# Designing an antibody Fv against a NIPSNAP domain-containing protein

How can an antibody cover greasy helices while also satisfying nearby carboxylates and the backbone of a strand? This site on a NIPSNAP domain-containing protein presents all of these.

Target: MKILQRGIMKIAPGKMAEAMELNQKLMAISSRYGMPTTGMRMYRPFTGGGDAMHTIVFELEWDSLTEMAAFYEKMMADPEWQAQMSEWDMVLENHQVELYSVMS

Starting Fv: VH: QVQLVQSGAEVKKPGSSVKVSCKASGGVLKNYVMHWVRQAPGQGLEWMGGITIISGTADYNQRFKGRVTITADESTSTAYMELSSLRSEDTAVYYCAREISFLPFKIPLAYWGQGTLVTVSS VL: DIVMTQTPLSLSVTPGQPASISCRSSQSLLDFLLMNHLHWYLQKPGQSPQLLIYFGSFRYSGVPDRFSGSGSGTDFTLKISRVEAEDVGVYYCMQSFTNLLTFGQGTKLEIK

Predicted starting complex, target first:
């Protein structure tokens, strides 16, 4: 059963460039552990309220919960990933993660 | 880099209330849970409750049976814990502690305040 | 409530020797993502608690590699390969499998 992971990020005013730089570093770390890139997408709200200018939606598709769990277990053991934690606190005002079953 | 700073020590009489504050600084994240943990002298750690800062939604340890109220001021990144109907056994150090938010999971109680001693004596 | 039971409650160790602390939960802490919601903390004398190990086995940033966590489900172990004077304090396990967080009783580590 495929799983869609959707992250909704609210970037602090004036921090978008810094957030994108952090994201590039995070993607480099993630690629070491085989993060799937098929189905990976980033979105900005086309319409919306006052926060739309600072919102980024990230989607990633996993072939299974087991694949997702194995990936994050490896990521959590990486000191570079742990270092990202405090840096994201400086740019991200809100972050929500949703998991969906992909219906065929 | 995230720092939690709590209000100062208090001396209270039985039957009164105490309100302890915890201010988070050093970051802008607001979608996390701030927890309250107490420690009576010479005793272990006891979780009291927690609040999600951005929503103001709180969860409580039922052992306190409505004597604890946890609130937050999102604009100042400050959480509050109020304990009412104080008893001598409520004499303890009260800690706030914050989770670290990771995708798609959270690591609870990673950052801790310095603690606030509340003494309840007649 | 999930009950967390630590053994031993007190431990006296010669410097340089290993130490081992057990934590047992009244129910499995393993979620459907295969994550163990078990964490280890150290409270040094006169200090606030500090995170050592999260999700059963991952060392938190800045924690020396002589600390290791193992176990799954209901039985967990914290090991210190070579105890140093700075390791003195009380060690707690804590579960976050539910929103109602619970701690073990604590294990006091002393140097003899």
């Amino acid at each position: 059963m495929k799983i869609l992971q959707r992250g909704i990020m609210k970037i602090a005013p004036g921090k978008m460039a810094e957030a994108m730089e952090l994201n590039q570093k995070l993607m480099a770390i993630s690629s070491r552990y085989g993060m799937p890139t098929t189905g990976m997408r980033m979105y900005r709200p086309f319409t919306g309220g006052g926060d739309a200018m600072h919102t980024i939606v990230f989607e990633l598709e996993w072939d299974s919960l087991t694949e997702m769990a194995a990936f994050y277990e490896k990521m959590m053991a990486d000191p570079e990933w742990q270092a990202q934690m405090s840096e994201w606190d400086m740019v991200l005002e809100n972050h929500q993660v949703e998991l969906y079953s992909v219906m065929s | 880099q995230v720092q939690l700073v709590q209000s100062g020590a208090e001396v209270k009489k039985p039957g009164s209330s105490v309100k302890v504050s915890c201010k988070a600084s050093g970051g802008v994240l607001k979608n996390y849970v701030m927890h309250w943990v107490r420690q009576a002298p010479g005793q272990g750690l006891e979780w009291m409750g927690g609040i999600t800062i951005i929503s103001g939604t709180a969860d409580y340890n039922q052992r306190f049976k409505g004597r604890v109220t946890i609130t937050a001021d999102e604009s100042t990144s400050t959480a509050y814990m109020e304990l009412s109907s104080l008893r001598s056994e409520d004499t303890a150090v009260y800690y706030c502690a914050r989770e670290i938010s990771f995708l798609p999971f959270k690591i609870p109680l990673a950052y801790w305040g310095q603690g606030t001693l509340v003494t309840v004596s007649s | 409530d999930i009950v967390m039971t630590q053994t031993p409650l007190s431990l006296s160790v010669t410097p340089g020797q290993p130490a081992s602390i057990s934590c047992r939960s009244s129910q499995s802490l393993l979620d459907f993502l295969l994550m163990n919601h078990l964490h280890w903390y150290l409270q040094k004398p006169g200090q606030s608690p500090q995170l050592l190990i999260y999700f059963g086995s991952f060392r938190y940033s800045g924690v020396p590699d002589r600390f290791s966590g193992s176990g799954s489900g209901t039985d967990f172990t914290l090991k210190i390969s070579r105890v140093e004077a700075e390791d003195v304090g009380v060690y707690y396990c804590m579960q976050s499998f539910t929103n109602l967080l619970t701690f073990g009783q604590g294990t006091k580590l002393e140097i003899k």

All structures and outcomes here are computed predictions about the interface, not measurements. Binder residues carry HC (heavy chain) or LC (light chain), and unprefixed residues are the target's. Numbering is sequential along each chain. Each trial modifies the parent, the best design so far.

## Trial 1: HC V28W/R98N/L103D/I107M

If HC V28W/R98N/L103D/I107M is applied, predicted binding drops sharply. In the parent, HC Val28 lies against Met90, Val91 and Glu93, HC Arg98 forms a salt bridge with Asp89, HC Leu103 meets His95, and HC Ile107 grazes Met85. The variant cannot be placed reliably, so crowding and lost charge pairing are only possible explanations.

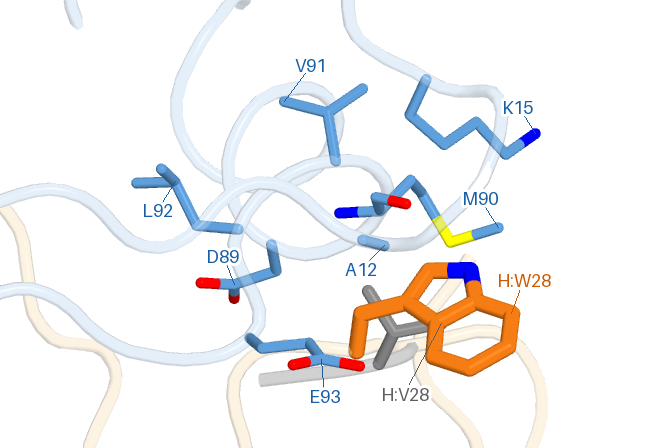
HC V28W near Asp89, Met90, Val91 and Glu93, with the old side chain gray, the new one orange and target residues blue. Dashes in these pictures mark polar contacts in a single prediction; the discussion ignores those that don't recur across predictions.

## Trial 2: HC G26P/L29T and LC F32Y/S57K

With HC G26P/L29T and LC F32Y/S57K, modelled binding comes out far stronger, and this design becomes the parent. HC Pro26 rests on Met90, which glycine only brushed, and LC Lys57 adds a salt bridge to Glu73. HC Thr29 still hydrogen-bonds to the Asp89 and Leu92 backbones, while LC Tyr32 eases off Leu65. The new packing and charge pair plausibly help, but no swap is isolated.

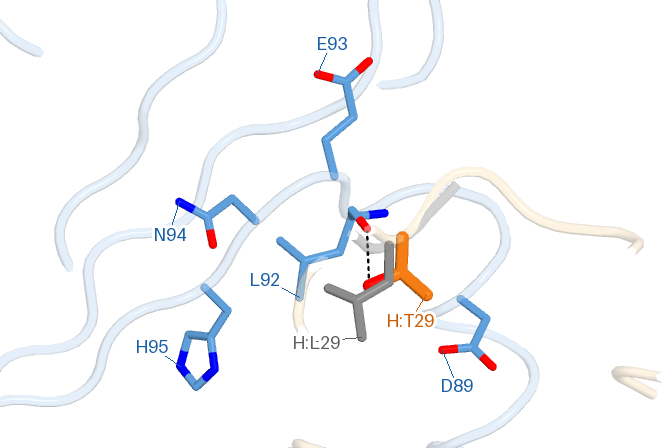
HC L29T beside Asp89, Leu92 and Glu93.

## Trial 3: HC P26G/T29V/L103G and LC N99D

Relative to the parent, HC P26G/T29V/L103G with LC N99D is predicted to bind worse. The glycines give up packing on Met90 and His95, and HC Val29 touches Asp89 without threonine's hydrogen bonds. LC residue 99 has no lasting contact in either form, so the HC losses seem the likelier cause.

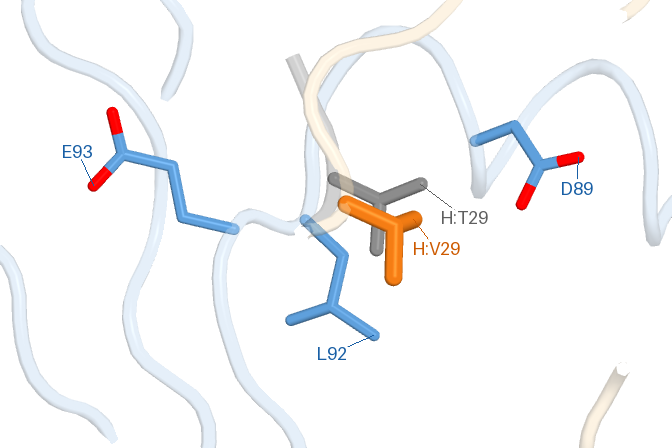
HC T29V beside Asp89, Leu92 and Glu93.

## Trial 4: HC T29K/N31S/F102M and LC S61Y

HC T29K/N31S/F102M with LC S61Y is worth a look, because it hardly moves predicted binding. HC Lys29 loses the bonds to Asp89 and Leu92, and HC Met102 keeps Trp81 and Met85 but not Leu26 or Trp88. HC Ser31 hydrogen-bonds to Glu93 and Asn94, while LC Tyr61 trades a Gln82 bond for packing on Ala83. Gains may offset losses, and the parent stays.

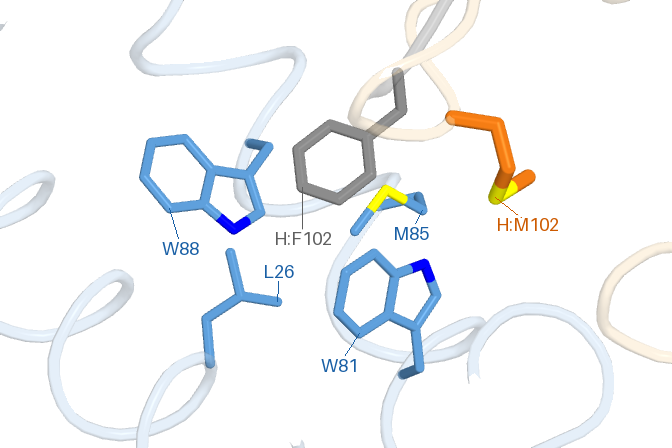
HC F102M among Leu26, Trp81, Met85 and Trp88.

## Trial 5: HC I100V and LC L33M/Y54N/F55V

HC I100V with LC L33M/Y54N/F55V is expected to weaken binding greatly. LC Tyr54 hydrogen-bonds to Gln82 and the Met76 backbone, and it covers Met76 together with LC Phe55. Their smaller replacements scarcely reach that methionine. HC Val100 likewise withdraws from Met85, and LC residue 33 shifts from Leu65 to Met68. Uncovering hydrophobic surface probably contributes.

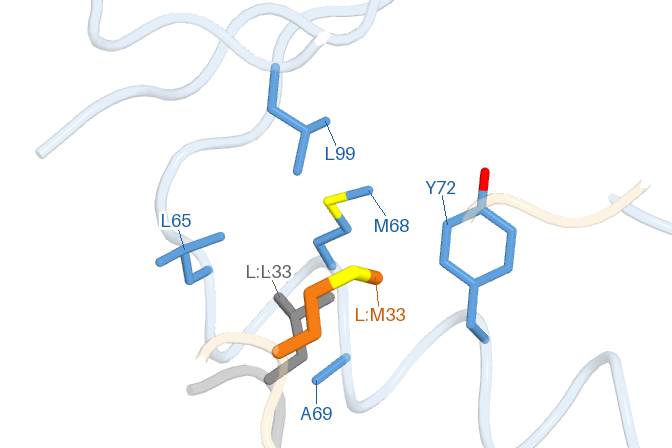
LC L33M near Leu65, Met68 and Ala69.

## Trial 6: LC Y32I

With LC Y32I, computed affinity stays about where it was. Isoleucine sits against Leu65, which tyrosine only skims, but the closer contact brings no evident benefit. Tyrosine is retained.

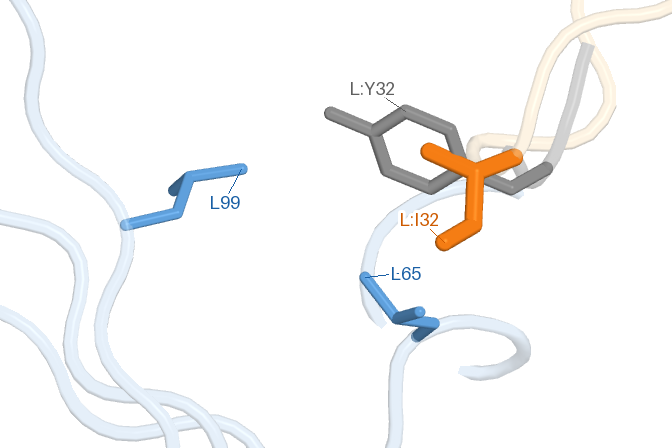
LC Y32I near Leu65 and Leu99.

## Trial 7: LC Y54L/F58E/R59E/Y60R

If LC Y54L/F58E/R59E/Y60R is applied, predicted binding falls steeply. LC Leu54 still touches Met76 but cannot make tyrosine's hydrogen bonds. LC Phe58 lies across Glu73, Met76 and Ala77, whereas glutamate keeps only Glu73 and probably repels it. LC residues 59 and 60 meet Gln82 as before, which points toward the other swaps.

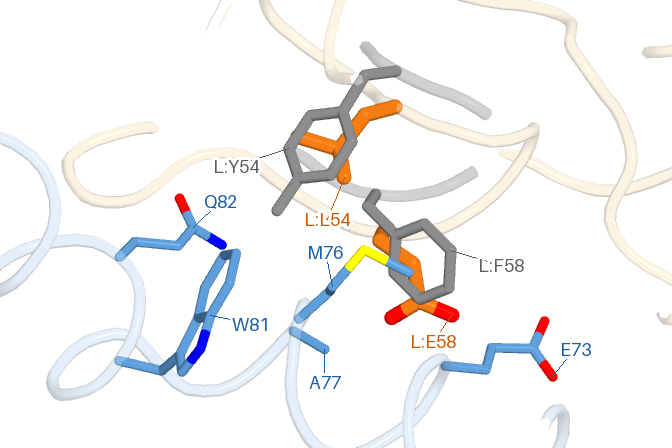
LC F58E and Y54L near Glu73, Met76, Ala77 and Gln82.

## Trial 8: HC R98K

With HC R98K, modelled binding comes out far weaker than the parent's. The Asp89 salt bridge survives, but contacts shift in the first HC loop: HC Pro26 leaves Met90, and HC Val28 loses Val91 and its backbone bond to Asp89. Arginine's longer reach and flat guanidinium may support a geometry that charge alone cannot.

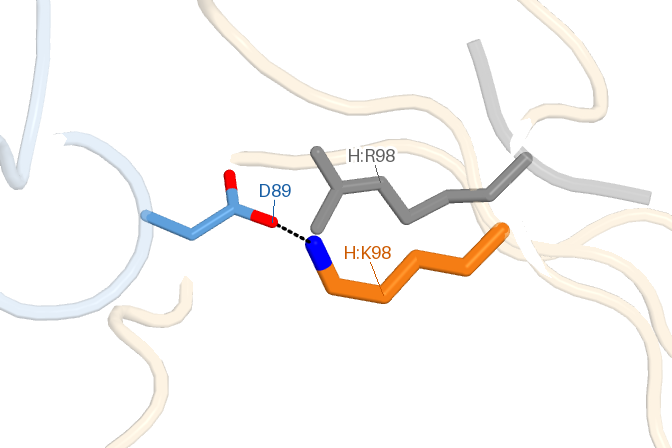
HC R98K beside Asp89.

## Trial 9: HC V28T/T29Y/I53L and LC Y32F

Relative to the parent, HC V28T/T29Y/I53L with LC Y32F is predicted to bind about the same. HC Thr28 loses valine's close packing and Asp89 backbone bond, while HC Tyr29 spreads along Leu92 through His95, perhaps compensating. LC Phe32 settles on Leu65, and HC residue 53 stays off the target. None is carried forward.

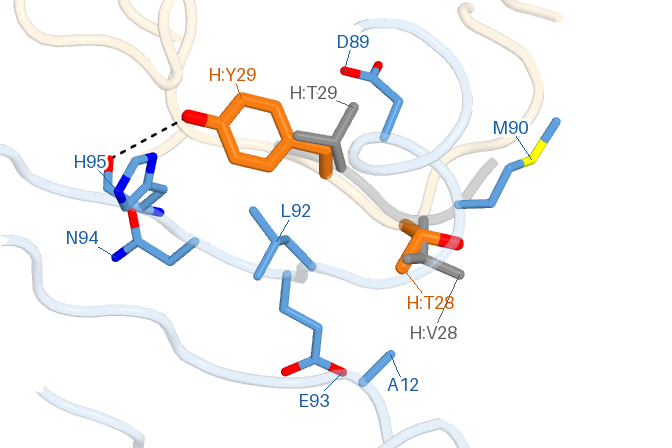
HC V28T/T29Y near Asp89, Met90 and Leu92 through His95.

## Trial 10: LC N99D

LC N99D deserves a look, because it improves predicted binding, and it joins the parent. Neither side chain holds a target contact, although LC Leu33 gains packing on Met68. The effect may be indirect. The same swap appears in the weaker trial 3 design, showing how a group of changes can hide a useful one.

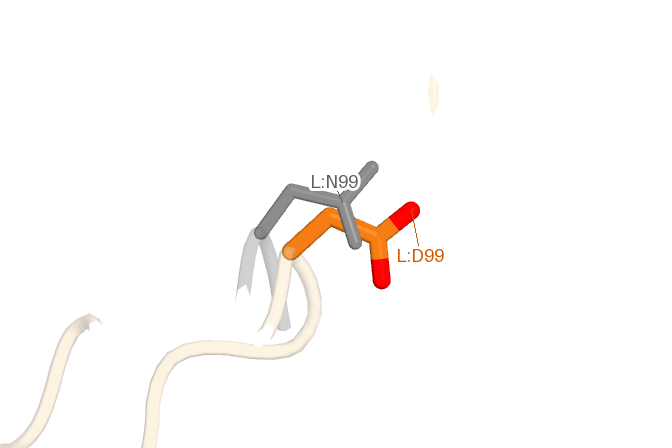
LC N99D, with no target residue close enough to draw.

## Trial 11: HC P104I

HC P104I is expected to improve binding, and it is carried forward. Proline touches Tyr72 and Val97, while isoleucine keeps only Val97. Elsewhere, HC Asn31 gains a backbone bond to Glu93, and LC Leu33 reaches Ala69. Removing proline's ring constraint while staying hydrophobic may let the loops settle better.

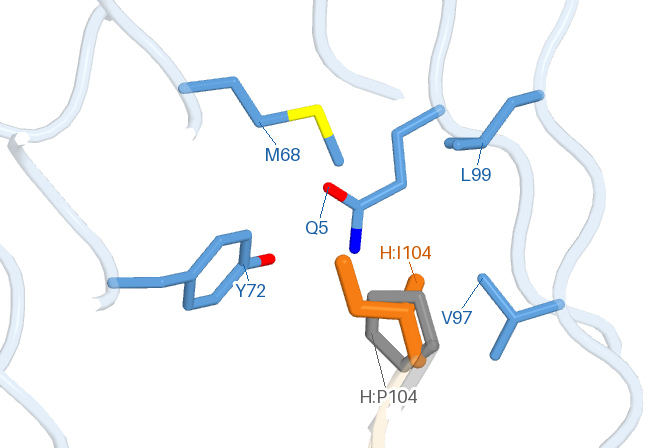
HC P104I near Met68, Tyr72 and Val97.

## Trial 12: HC V28M/F102M/L103F and LC Y54L

With HC V28M/F102M/L103F and LC Y54L, computed affinity falls. HC Met28 loses Val91 and Glu93. HC Met102 exchanges Leu26, Gln84 and Trp88 for Met76 and Gln82, and LC Leu54 again lacks tyrosine's hydrogen bonds. HC Phe103 extends beyond Trp81 to Leu26, Met85 and His95, apparently without repaying those losses.

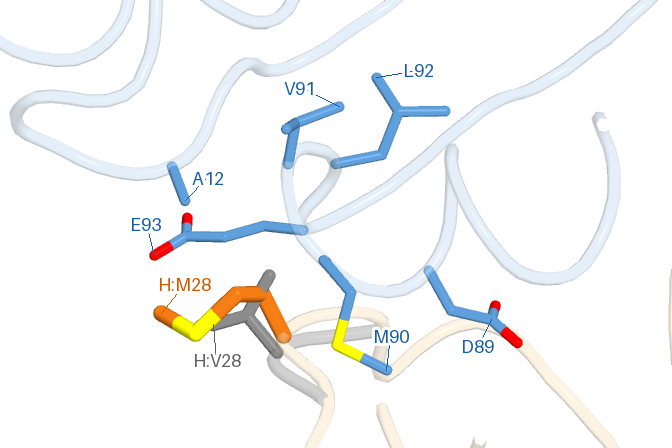
HC V28M near Ala12, Met90, Val91 and Glu93.

## Trial 13: HC I100Y/F102V/I104S and LC Y32V

If HC I100Y/F102V/I104S and LC Y32V are applied, predicted binding goes far down. HC Tyr100 adds a hydrogen bond to the Met85 backbone, but HC Val102 retains only Trp81 and Met85. HC Ser104 offers Val97 a small polar partner, and LC Val32 retreats from Leu65 and Leu99, which tyrosine contacts in this parent. Lost hydrophobic bulk is a likely cause.

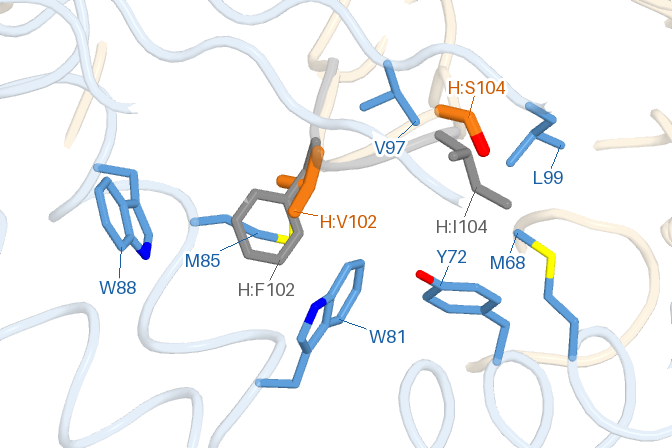
HC F102V/I104S near Trp81, Met85, Trp88 and Val97.

## Trial 14: LC R59K

With LC R59K, modelled binding comes out about equal, and the parent stays. The hydrogen bond to Gln82 uses this residue's backbone and persists, which may explain why lysine is tolerated here, unlike at HC position 98.

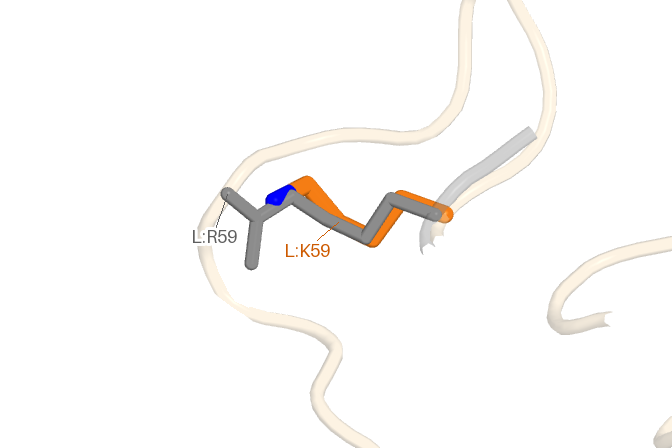
LC R59K, with no target residue near enough to show.

## Trial 15: HC T29Y

Relative to the parent, HC T29Y is predicted to bind much the same, and it is not kept. Tyrosine preserves the Asp89 contacts, bonds to the Leu92 backbone and lies along Leu92 through His95. However, HC Val28 loses Ala12 and HC Asn31 loses its Glu93 bond, so the changes may cancel.

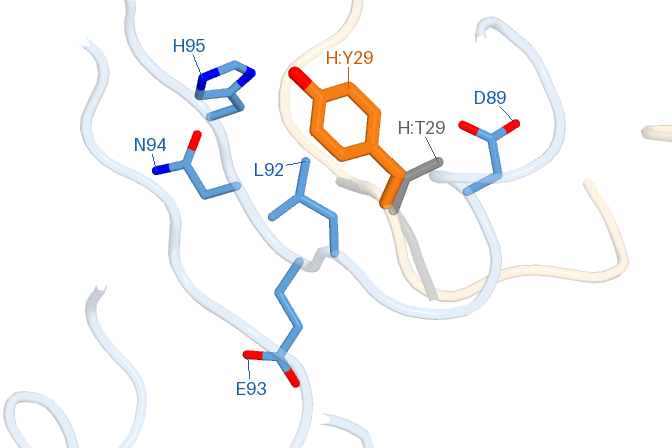
HC T29Y beside Asp89 and Leu92 through His95.

## Trial 16: HC K30Y

HC K30Y merits attention, because it severely impairs predicted binding. Lysine pairs its backbone with Glu93, whereas tyrosine pairs with Asp89 and Leu92 and packs around them. HC Val28 loses its own Asp89 bond, and HC Pro26 leaves Met90. The loop appears to slip out of register along the target.

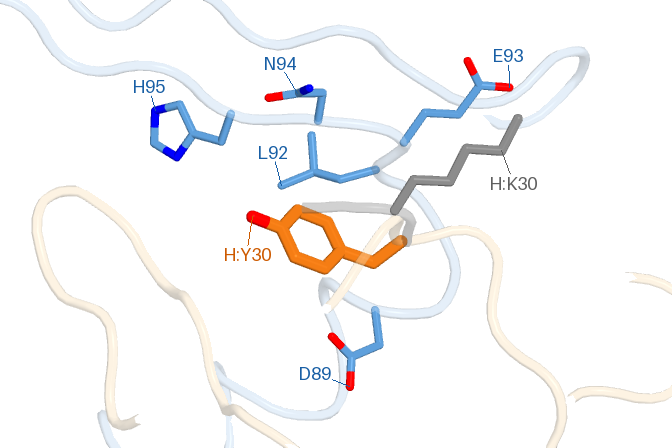
HC K30Y beside Asp89, Leu92, Glu93 and Asn94.

## Trial 17: HC T29A

HC T29A is expected to leave binding roughly as is. Alanine keeps both the packing and the backbone bond with Asp89, suggesting that threonine's hydroxyl is dispensable. The parent is unchanged.

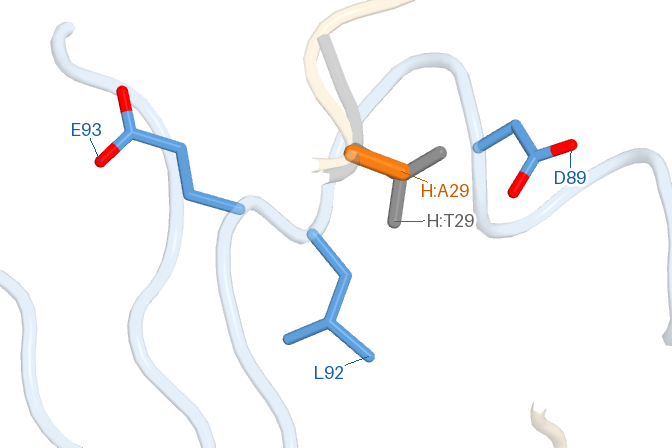
HC T29A beside Asp89, Leu92 and Glu93.

## Trial 18: LC S61F

With LC S61F, computed affinity holds about steady, and serine stays. Phenylalanine loses the backbone hydrogen bond to Gln82 and merely brushes that residue, so this bond seems to contribute little.

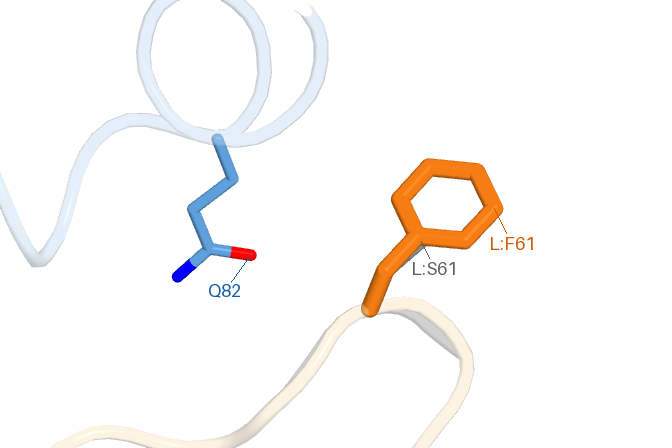
LC S61F beside Gln82.

## The resulting design

The overall best design comes from trial 11. It carries HC G26P/L29T/P104I and LC F32Y/S57K/N99D, has a confidently modelled interface, and is predicted to bind far better than the start.

Final Fv: VH: QVQLVQSGAEVKKPGSSVKVSCKASPGVTKNYVMHWVRQAPGQGLEWMGGITIISGTADYNQRFKGRVTITADESTSTAYMELSSLRSEDTAVYYCAREISFLIFKIPLAYWGQGTLVTVSS VL: DIVMTQTPLSLSVTPGQPASISCRSSQSLLDYLLMNHLHWYLQKPGQSPQLLIYFGKFRYSGVPDRFSGSGSGTDFTLKISRVEAEDVGVYYCMQSFTDLLTFGQGTKLEIK

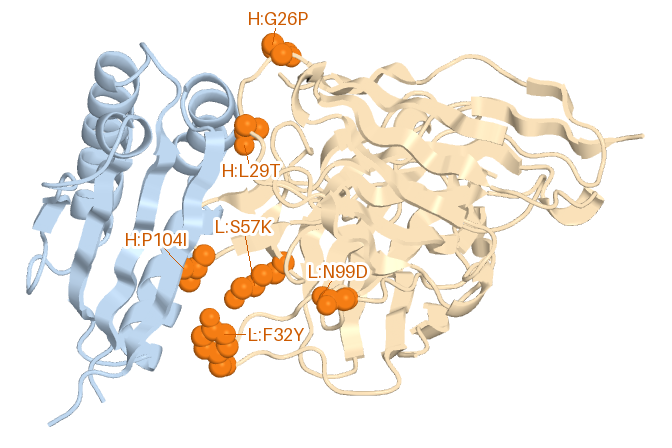
The final complex, with the target pale blue, the binder pale orange and side chains that differ from the start as orange spheres.

## What this target wants

Along Asp89 through His95, the predictions favor an HC loop whose backbone stays in register, with HC Pro26 and HC Val28 against Met90. Single swaps support keeping HC Lys30 and HC Arg98, while HC position 29 accepts threonine, alanine or tyrosine.

Over the hydrophobic surface, they favor HC Ile100 on Met85, aromatic HC Phe102 against Trp81 and Trp88, and HC Ile104 on Val97. Around Met76, they favor the rings of LC Tyr54, LC Phe55 and LC Phe58, with the tyrosine also hydrogen-bonding and LC Lys57 pairing with Glu73. Of these preferences, only HC Ile104 is tested alone. LC Asp99 also helps on its own, without a lasting target contact.

The predictions argue against shrinking these hydrophobic side chains, placing an acid beside Glu73, assuming that lysine can always replace arginine, or adding contacts at the cost of the loop's backbone register.